The binder, a nanobody, covers two neighbouring patches on a MarR family DNA-binding transcriptional regulator from Prosthecobacter: an acidic loop with a leucine in its middle, and a more hydrophobic stretch running from another loop into a helix.

Target: MNLQIEIIRILREAVGHPLLLSVLRAQVDVRVRPRPLKAVVDDALSNLSAKGYIIESPNELDDADPYYQLDEKGEAFAAKQRL

Starting nanobody: QVQLQESGGGLVQAGGSLRLSCAASGSISSIVAMGWYRQAPGKEREFVAGISRSGRPRYADSVKGRFTISRDNDTVYLQMNSLKPEDTAVYYCAALSEDESYPGDSELYWGQGTQVTVSS

The two are predicted to dock like this:
Amino acid sequence: MNLQIEIIRILREAVGHPLLLSVLRAQVDVRVRPRPLKAVVDDALSNLSAKGYIIESPNELDDADPYYQLDEKGEAFAAKQRL
Amino acid sequence: QVQLQESGGGLVQAGGSLRLSCAASGSISSIVAMGWYRQAPGKEREFVAGISRSGRPRYADSVKGRFTISRDNDTVYLQMNSLKPEDTAVYYCAALSEDESYPGDSELYWGQGTQVTVSS
């Protein structure tokens, strides 16, 4: 299973609501087999952000748990792939 | 739903101390972080301090070293030392909850506020 595609799928299912990183990790842990290492998930998030597919937003109350949501490019990709 | 009840505000002279408390009730198991914001007259509400479920604190630069946030179960505290007139504001407790609409969706709840007035 392609981890970056699953991350996009999870974020699309949130229907425009930003998800906390902690929530996103929990969803990945439920859906992706074999269970990816945290570093692999972190690398995937970094790559998706650098490519313009997702946006990270700050969480003022806990800066270790930011929000993620699809950017315009990520929404377009998800639509094209019928996610 | 989460309900927040603040207490501990008041009038204090510059250099003094106050301790704010915020008790959470309702769906408290869903709270992943709590903290304090403040709003002075004519200004936007600003972040003061936050604390995660695991107890990790975070502070705005303007209060670092003077304020200490702590958590005991469903109650969060803000110890405010070396108070200055510019700390005068209404202080609001905030709680970040992750249940409601979607699994993993989050919502920010607010208390009614407590006035802190620091006189010179």

Numbering is sequential along each chain, not an antibody scheme. Nanobody CDR1, CDR2 and framework residues meet target Glu60 to Asp63, while CDR3 meets target His17, Leu20 and Val23. Every structure and every verdict on binding here comes from computation, not experiment. All changes are in the nanobody, and each mutant is compared with its parent, the best design so far.

## Mutant 1

In CDR2, Gly50 grazes target Leu61 and Ser52 rests against target Asp62. What follows from changing glycine 50 to isoleucine and serine 52 to arginine?

Result: The pair is predicted to impair binding, and no reliable pose emerges. Either larger side chain may crowd the acidic loop.

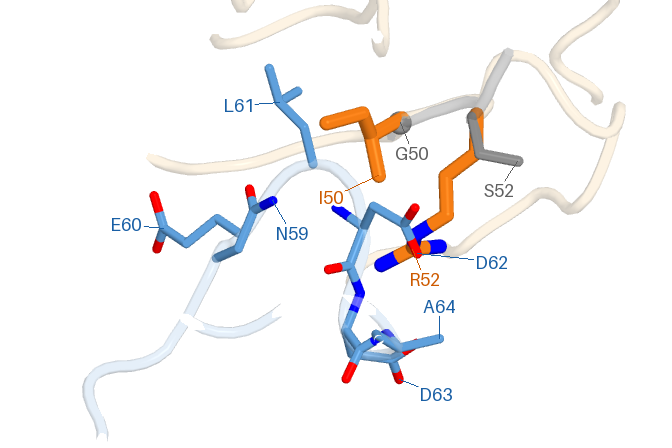
Glycine 50 to isoleucine and serine 52 to arginine on the parent's pose near target Leu61 and Asp62, with old side chains gray, new ones orange and target residues blue. Throughout, dashed lines are the polar contacts of just the one model drawn; the description keeps to bonds found in a majority of the models.

## Mutant 2

Met34 in CDR1 brushes target Leu61. What about methionine 34 to tyrosine, with serine 52 to glutamate beside target Asp62?

Result: This mutant is predicted to bind worse, with no dependable pose. Both substitutes for Ser52 are larger, so space may be limiting, though neither is tested alone.

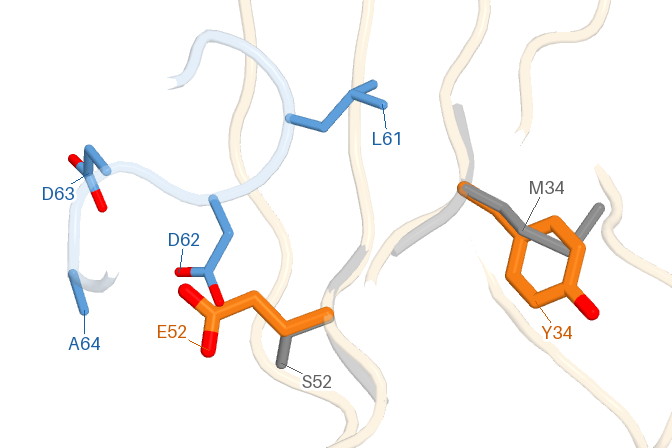
Methionine 34 to tyrosine and serine 52 to glutamate on the parent's pose, near target Leu61 and Asp62.

## Mutant 3

Pro103 in CDR3 has no consistent partner. What does proline 103 to isoleucine do?

Result: Predicted binding is essentially unchanged. Ile103 reaches target Glu13 and Ala14, but added contact brings no evident gain. The parent stays.

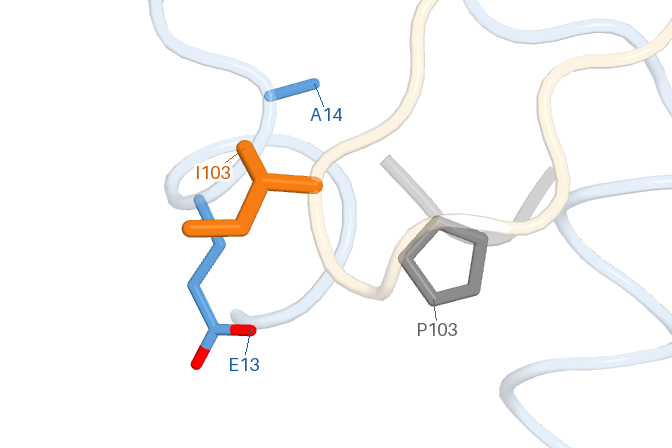
Proline 103 to isoleucine by target Glu13 and Ala14, with the parent laid onto the new pose.

## Mutant 4

Pro57 in CDR2 makes no lasting contact, while Asp105 in CDR3 lies against target His17. How do proline 57 to threonine and aspartate 105 to arginine fare?

Result: They are predicted to improve binding, and both carry forward. Thr57 makes no steady contact and Arg105 only skims His17. Nanobody Arg56 gains packing on target Ala64 but loses its salt bridge to Asp63. Shedding negative charge near an acidic surface may help, as may a more flexible CDR2.

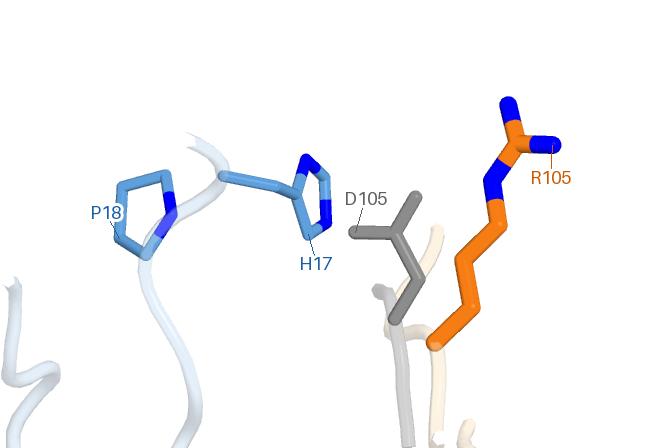
Aspartate 105 to arginine beside target His17 and Pro18.

## Mutant 5

Arg56 forms a salt bridge with target Asp62 and touches Ala64; Leu108 in CDR3 grazes target Leu61. What happens with arginine 56 to phenylalanine and leucine 108 to glycine?

Result: Predicted binding is far worse, and no credible pose is found. Phenylalanine cannot supply the salt bridge, and glycine may also loosen CDR3.

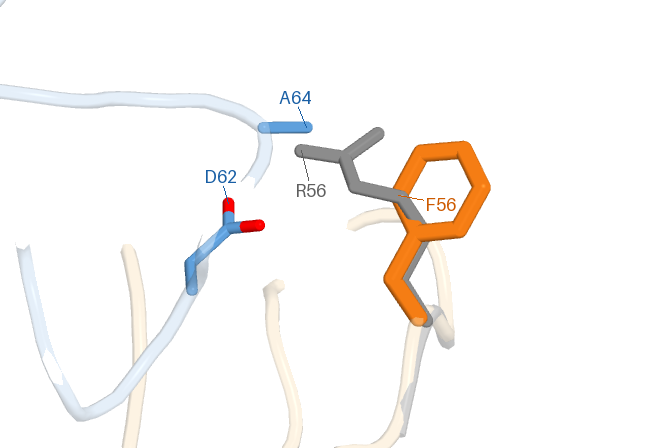
Arginine 56 to phenylalanine on the parent's pose, near target Asp62 and Ala64.

## Mutant 6

Met34 and Leu108 both touch target Leu61 only lightly. Do methionine 34 to valine and leucine 108 to valine matter?

Result: Binding is predicted to hold level, so the parent stays. Val34 still brushes Leu61 and Val108 drops away, suggesting that both contacts are peripheral.

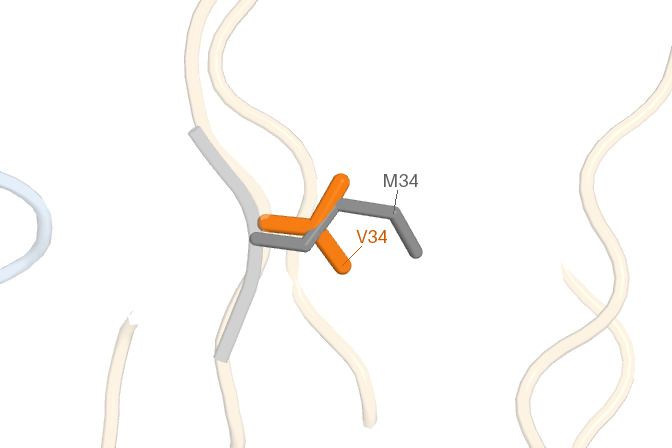
Methionine 34 to valine, with no target residue close enough to draw.

## Mutant 7

Arg58 in CDR2 hydrogen-bonds to the backbone of target Glu60, forms a salt bridge with Asp63 and packs against both. Ser101 in CDR3 has no regular partner. What of arginine 58 to phenylalanine and serine 101 to tyrosine?

Result: The pair is predicted to impair binding severely, leaving no trustworthy pose. Losing both polar links at 58 is the likelier cause, though Tyr101 may contribute.

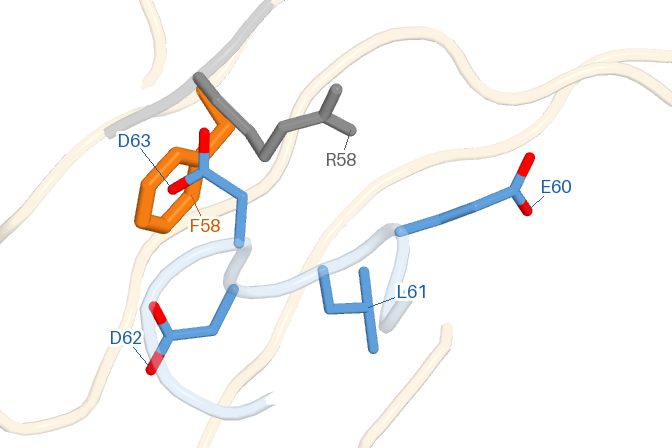
Arginine 58 to phenylalanine on the parent's pose, near target Glu60 and Asp63.

## Mutant 8

Arg56 pairs with target Asp62, and Gly104 in CDR3 skims target Leu19 and Val23. How do arginine 56 to tyrosine and glycine 104 to alanine compare?

Result: The mutant is predicted to bind much worse and has no reliable pose. Both aromatics tried at 56 lack positive charge, a plausible shared cause, though each comes with a second change.

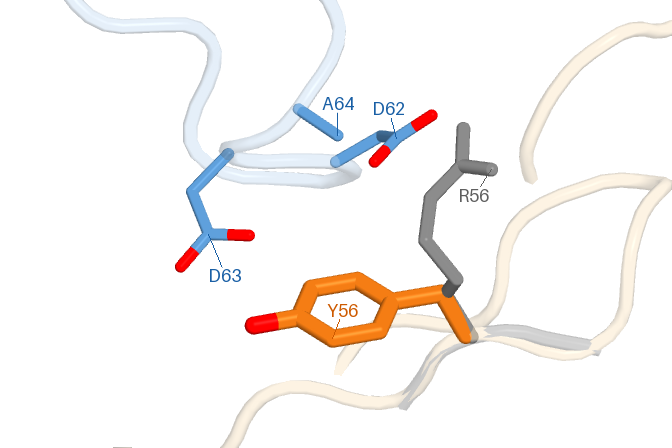
Arginine 56 to tyrosine on the parent's pose, near target Asp62, Asp63 and Ala64.

## Mutant 9

Ala33 in CDR1 sits against target Leu61, and Leu96 in CDR3 against target Leu20. What comes of alanine 33 to isoleucine and leucine 96 to valine?

Result: A large loss of binding is predicted, with no convincing pose. Isoleucine may be too bulky, valine too short, or both.

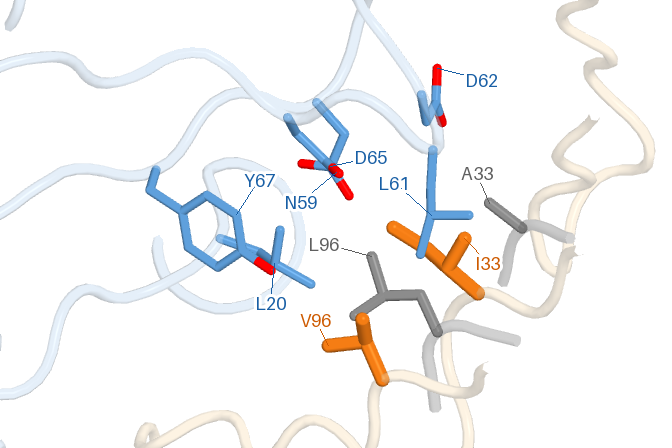
Alanine 33 to isoleucine and leucine 96 to valine near target Leu20, Leu61 and Tyr67.

## Mutant 10

Arg58 holds target Glu60 and Asp63, while Gly104 grazes target Leu19 and Val23. What do arginine 58 to tyrosine and glycine 104 to isoleucine bring?

Result: These changes are predicted to impair binding sharply, and the pose is uncertain. Tyrosine cannot replace the charge at 58, and position 104 may have little room for a side chain.

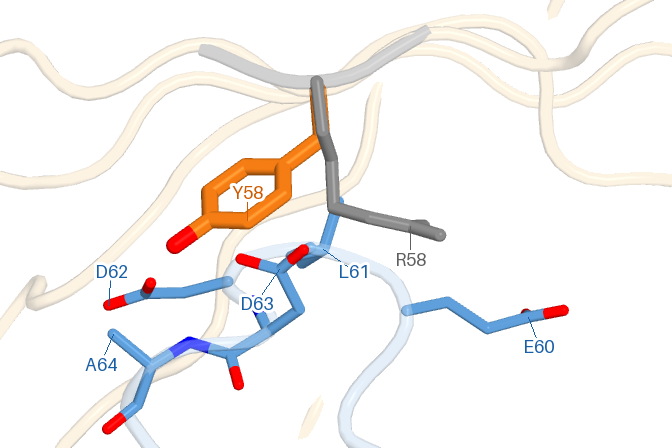
Arginine 58 to tyrosine on the parent's pose, near target Glu60 and Asp63.

## Mutant 11

Arg58 links to target Glu60 and Asp63; Tyr102 in CDR3 has no steady contact in this parent. What about arginine 58 to lysine and tyrosine 102 to serine?

Result: This mutant is predicted to bind better and becomes the parent. Lys58 keeps the hydrogen bond, packing and salt bridge, while Ser102 finds no stable partner. These contacts do not explain the gain.

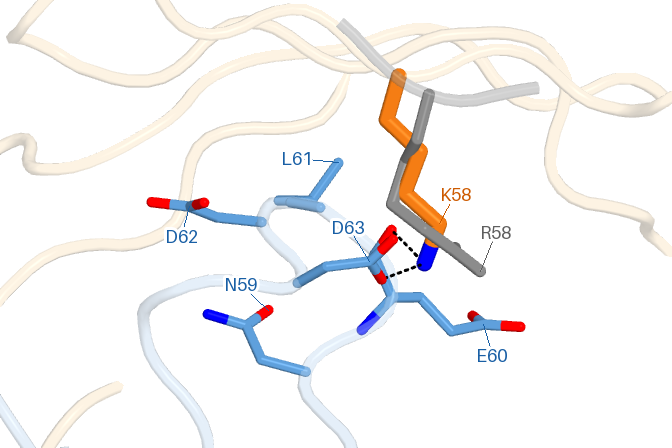
Arginine 58 to lysine beside target Glu60 and Asp63.

## Mutant 12

Lys58 now holds target Glu60 and Asp63. What does the reversal, lysine 58 to arginine, do alone?

Result: Predicted binding is about the same, and Lys58 stays. Arginine makes the same contacts, so either positive side chain seems to serve, and the previous gain probably comes from Ser102.

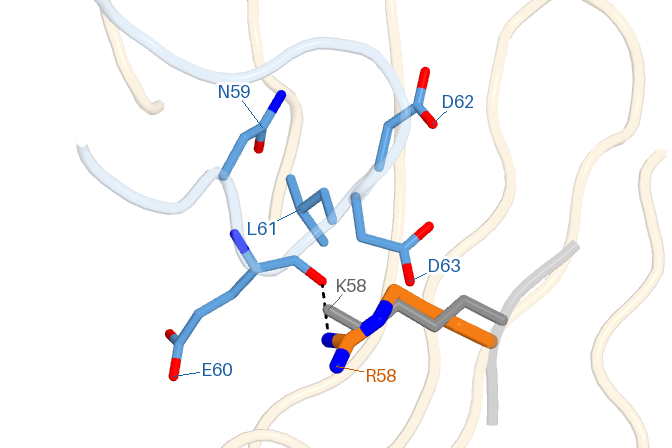
Lysine 58 to arginine beside target Glu60 and Asp63.

## Mutant 13

Glu98 in CDR3 leans on target Val23. What is the effect of glutamate 98 to valine?

Result: The change is predicted to improve binding greatly and carries forward. Val98 still meets Val23, while nanobody Pro103 gains packing on target Ile10 and Leu19 and a backbone hydrogen bond to Gln27. Replacing a charge on this hydrophobic patch probably lets CDR3 settle closer.

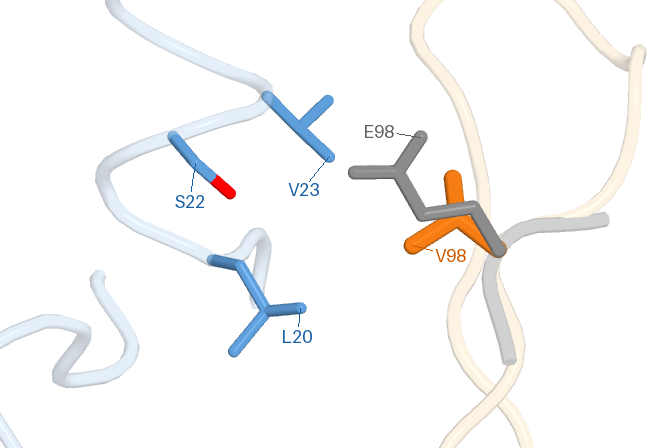
Glutamate 98 to valine near target Leu20, Ser22 and Val23.

## Mutant 14

In this parent, Arg105 rests on target His17. How does arginine 105 to leucine fare?

Result: No real difference in binding is predicted, so Arg105 stays. Leu105 touches target Ala14 and His17, and nanobody Ser102 hydrogen-bonds to target Arg31. However, Pro103 loses packing on target Ile10 and Gln27, and Ser106 on target Leu20. The exchanges may cancel, and positive charge at 105 seems dispensable.

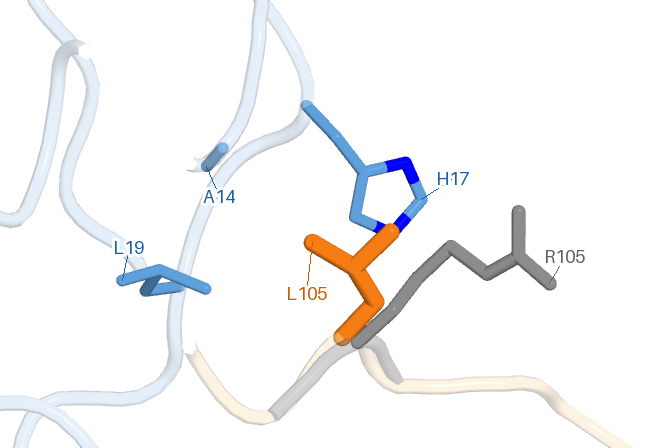
Arginine 105 to leucine near target Ala14, His17 and Leu19.

## Mutant 15

Leu96 packs against target Leu20, and Ser102 brushes target Glu13, Gln27 and Arg31. What follows from leucine 96 to alanine and serine 102 to lysine?

Result: The mutant is predicted to bind far worse. Ala96 loses Leu20 and merely grazes target Leu61, Lys102 makes no steady contact, and nanobody Pro103 leaves target Ile10, Glu13 and Ala14. As with valine, shortening 96 may undermine CDR3, though neither change at 96 is isolated.

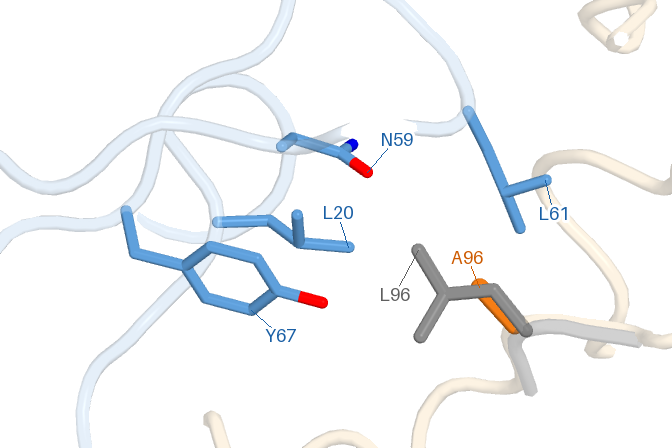
Leucine 96 to alanine near target Leu20, Leu61 and Tyr67.

## Mutant 16

Ala33 contacts target Leu61. What does alanine 33 to serine do?

Result: It is predicted to preserve binding, and the parent stays. Ser33 keeps the contact, suggesting that small size matters more here than hydrophobicity.

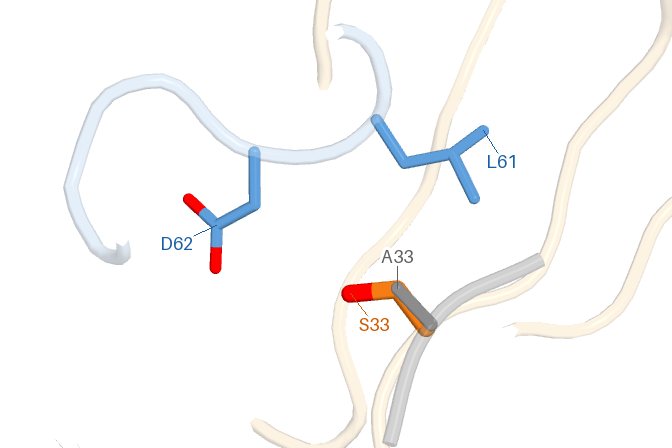
Alanine 33 to serine beside target Leu61 and Asp62.

## Mutant 17

Gly35 in CDR1 lightly touches target Leu61. What happens with glycine 35 to leucine?

Result: Binding is predicted to be much worse. The nanobody adopts a different pose, with Leu35 skimming target Glu13 and Val15. The side chain probably takes space that Leu61 needs.

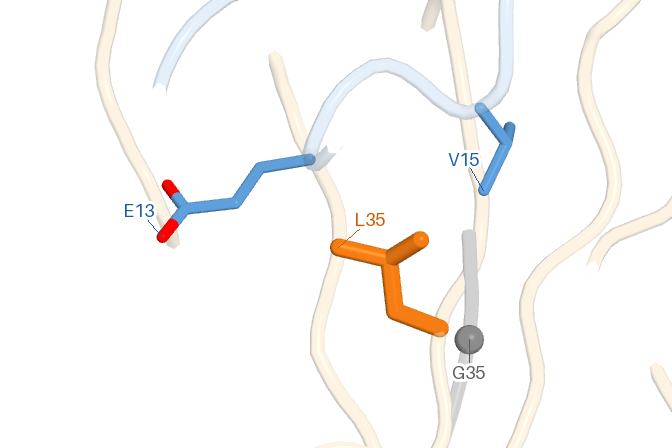
Glycine 35 to leucine near target Glu13 and Val15, with the parent laid onto the new pose.

## What the target favors

The best design is mutant 13, carrying Thr57, Lys58, Val98, Ser102 and Arg105. It has a confidently modelled interface and is predicted to bind far better than the start.

Final nanobody: QVQLQESGGGLVQAGGSLRLSCAASGSISSIVAMGWYRQAPGKEREFVAGISRSGRTKYADSVKGRFTISRDNDTVYLQMNSLKPEDTAVYYCAALSVDESSPGRSELYWGQGTQVTVSS

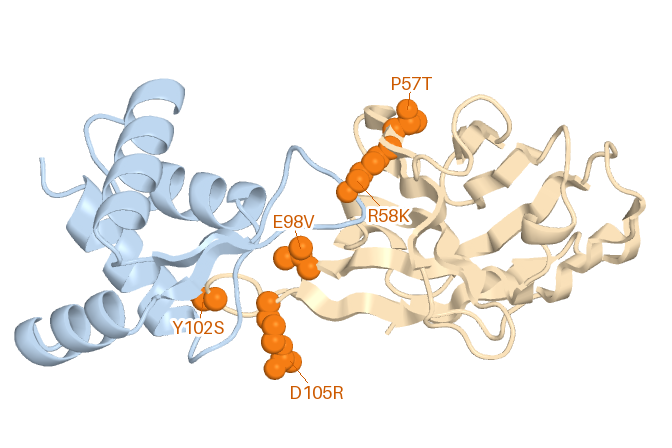
The final complex, with the target pale blue, the nanobody pale orange and side chains that differ from the start as orange spheres.

At the acidic loop, the predictions favor positive nanobody side chains: arginine at 56 for target Asp62, and lysine or arginine at 58 for target Glu60 and Asp63. Framework Tyr37 and Phe47, never varied, also hold this loop. Around target Leu61 and Asp62 they favor small residues, most clearly glycine at 35, with alanine or serine at 33 and probably Gly50 and Ser52.

On the hydrophobic patch, they favor nanobody Leu96 against target Leu20 and Val98 against target Val23, with a small Ser102 and with Pro103 nestled by target Ile10, Leu19 and Gln27. Position 105 accepts arginine or leucine.

The predictions argue against glutamate at 98 and bulk at 35. Less certainly, since these come only in pairs of changes, they disfavor aromatics at 56 or 58, a shorter residue at 96, and larger ones at 33, 50, 52 or 104.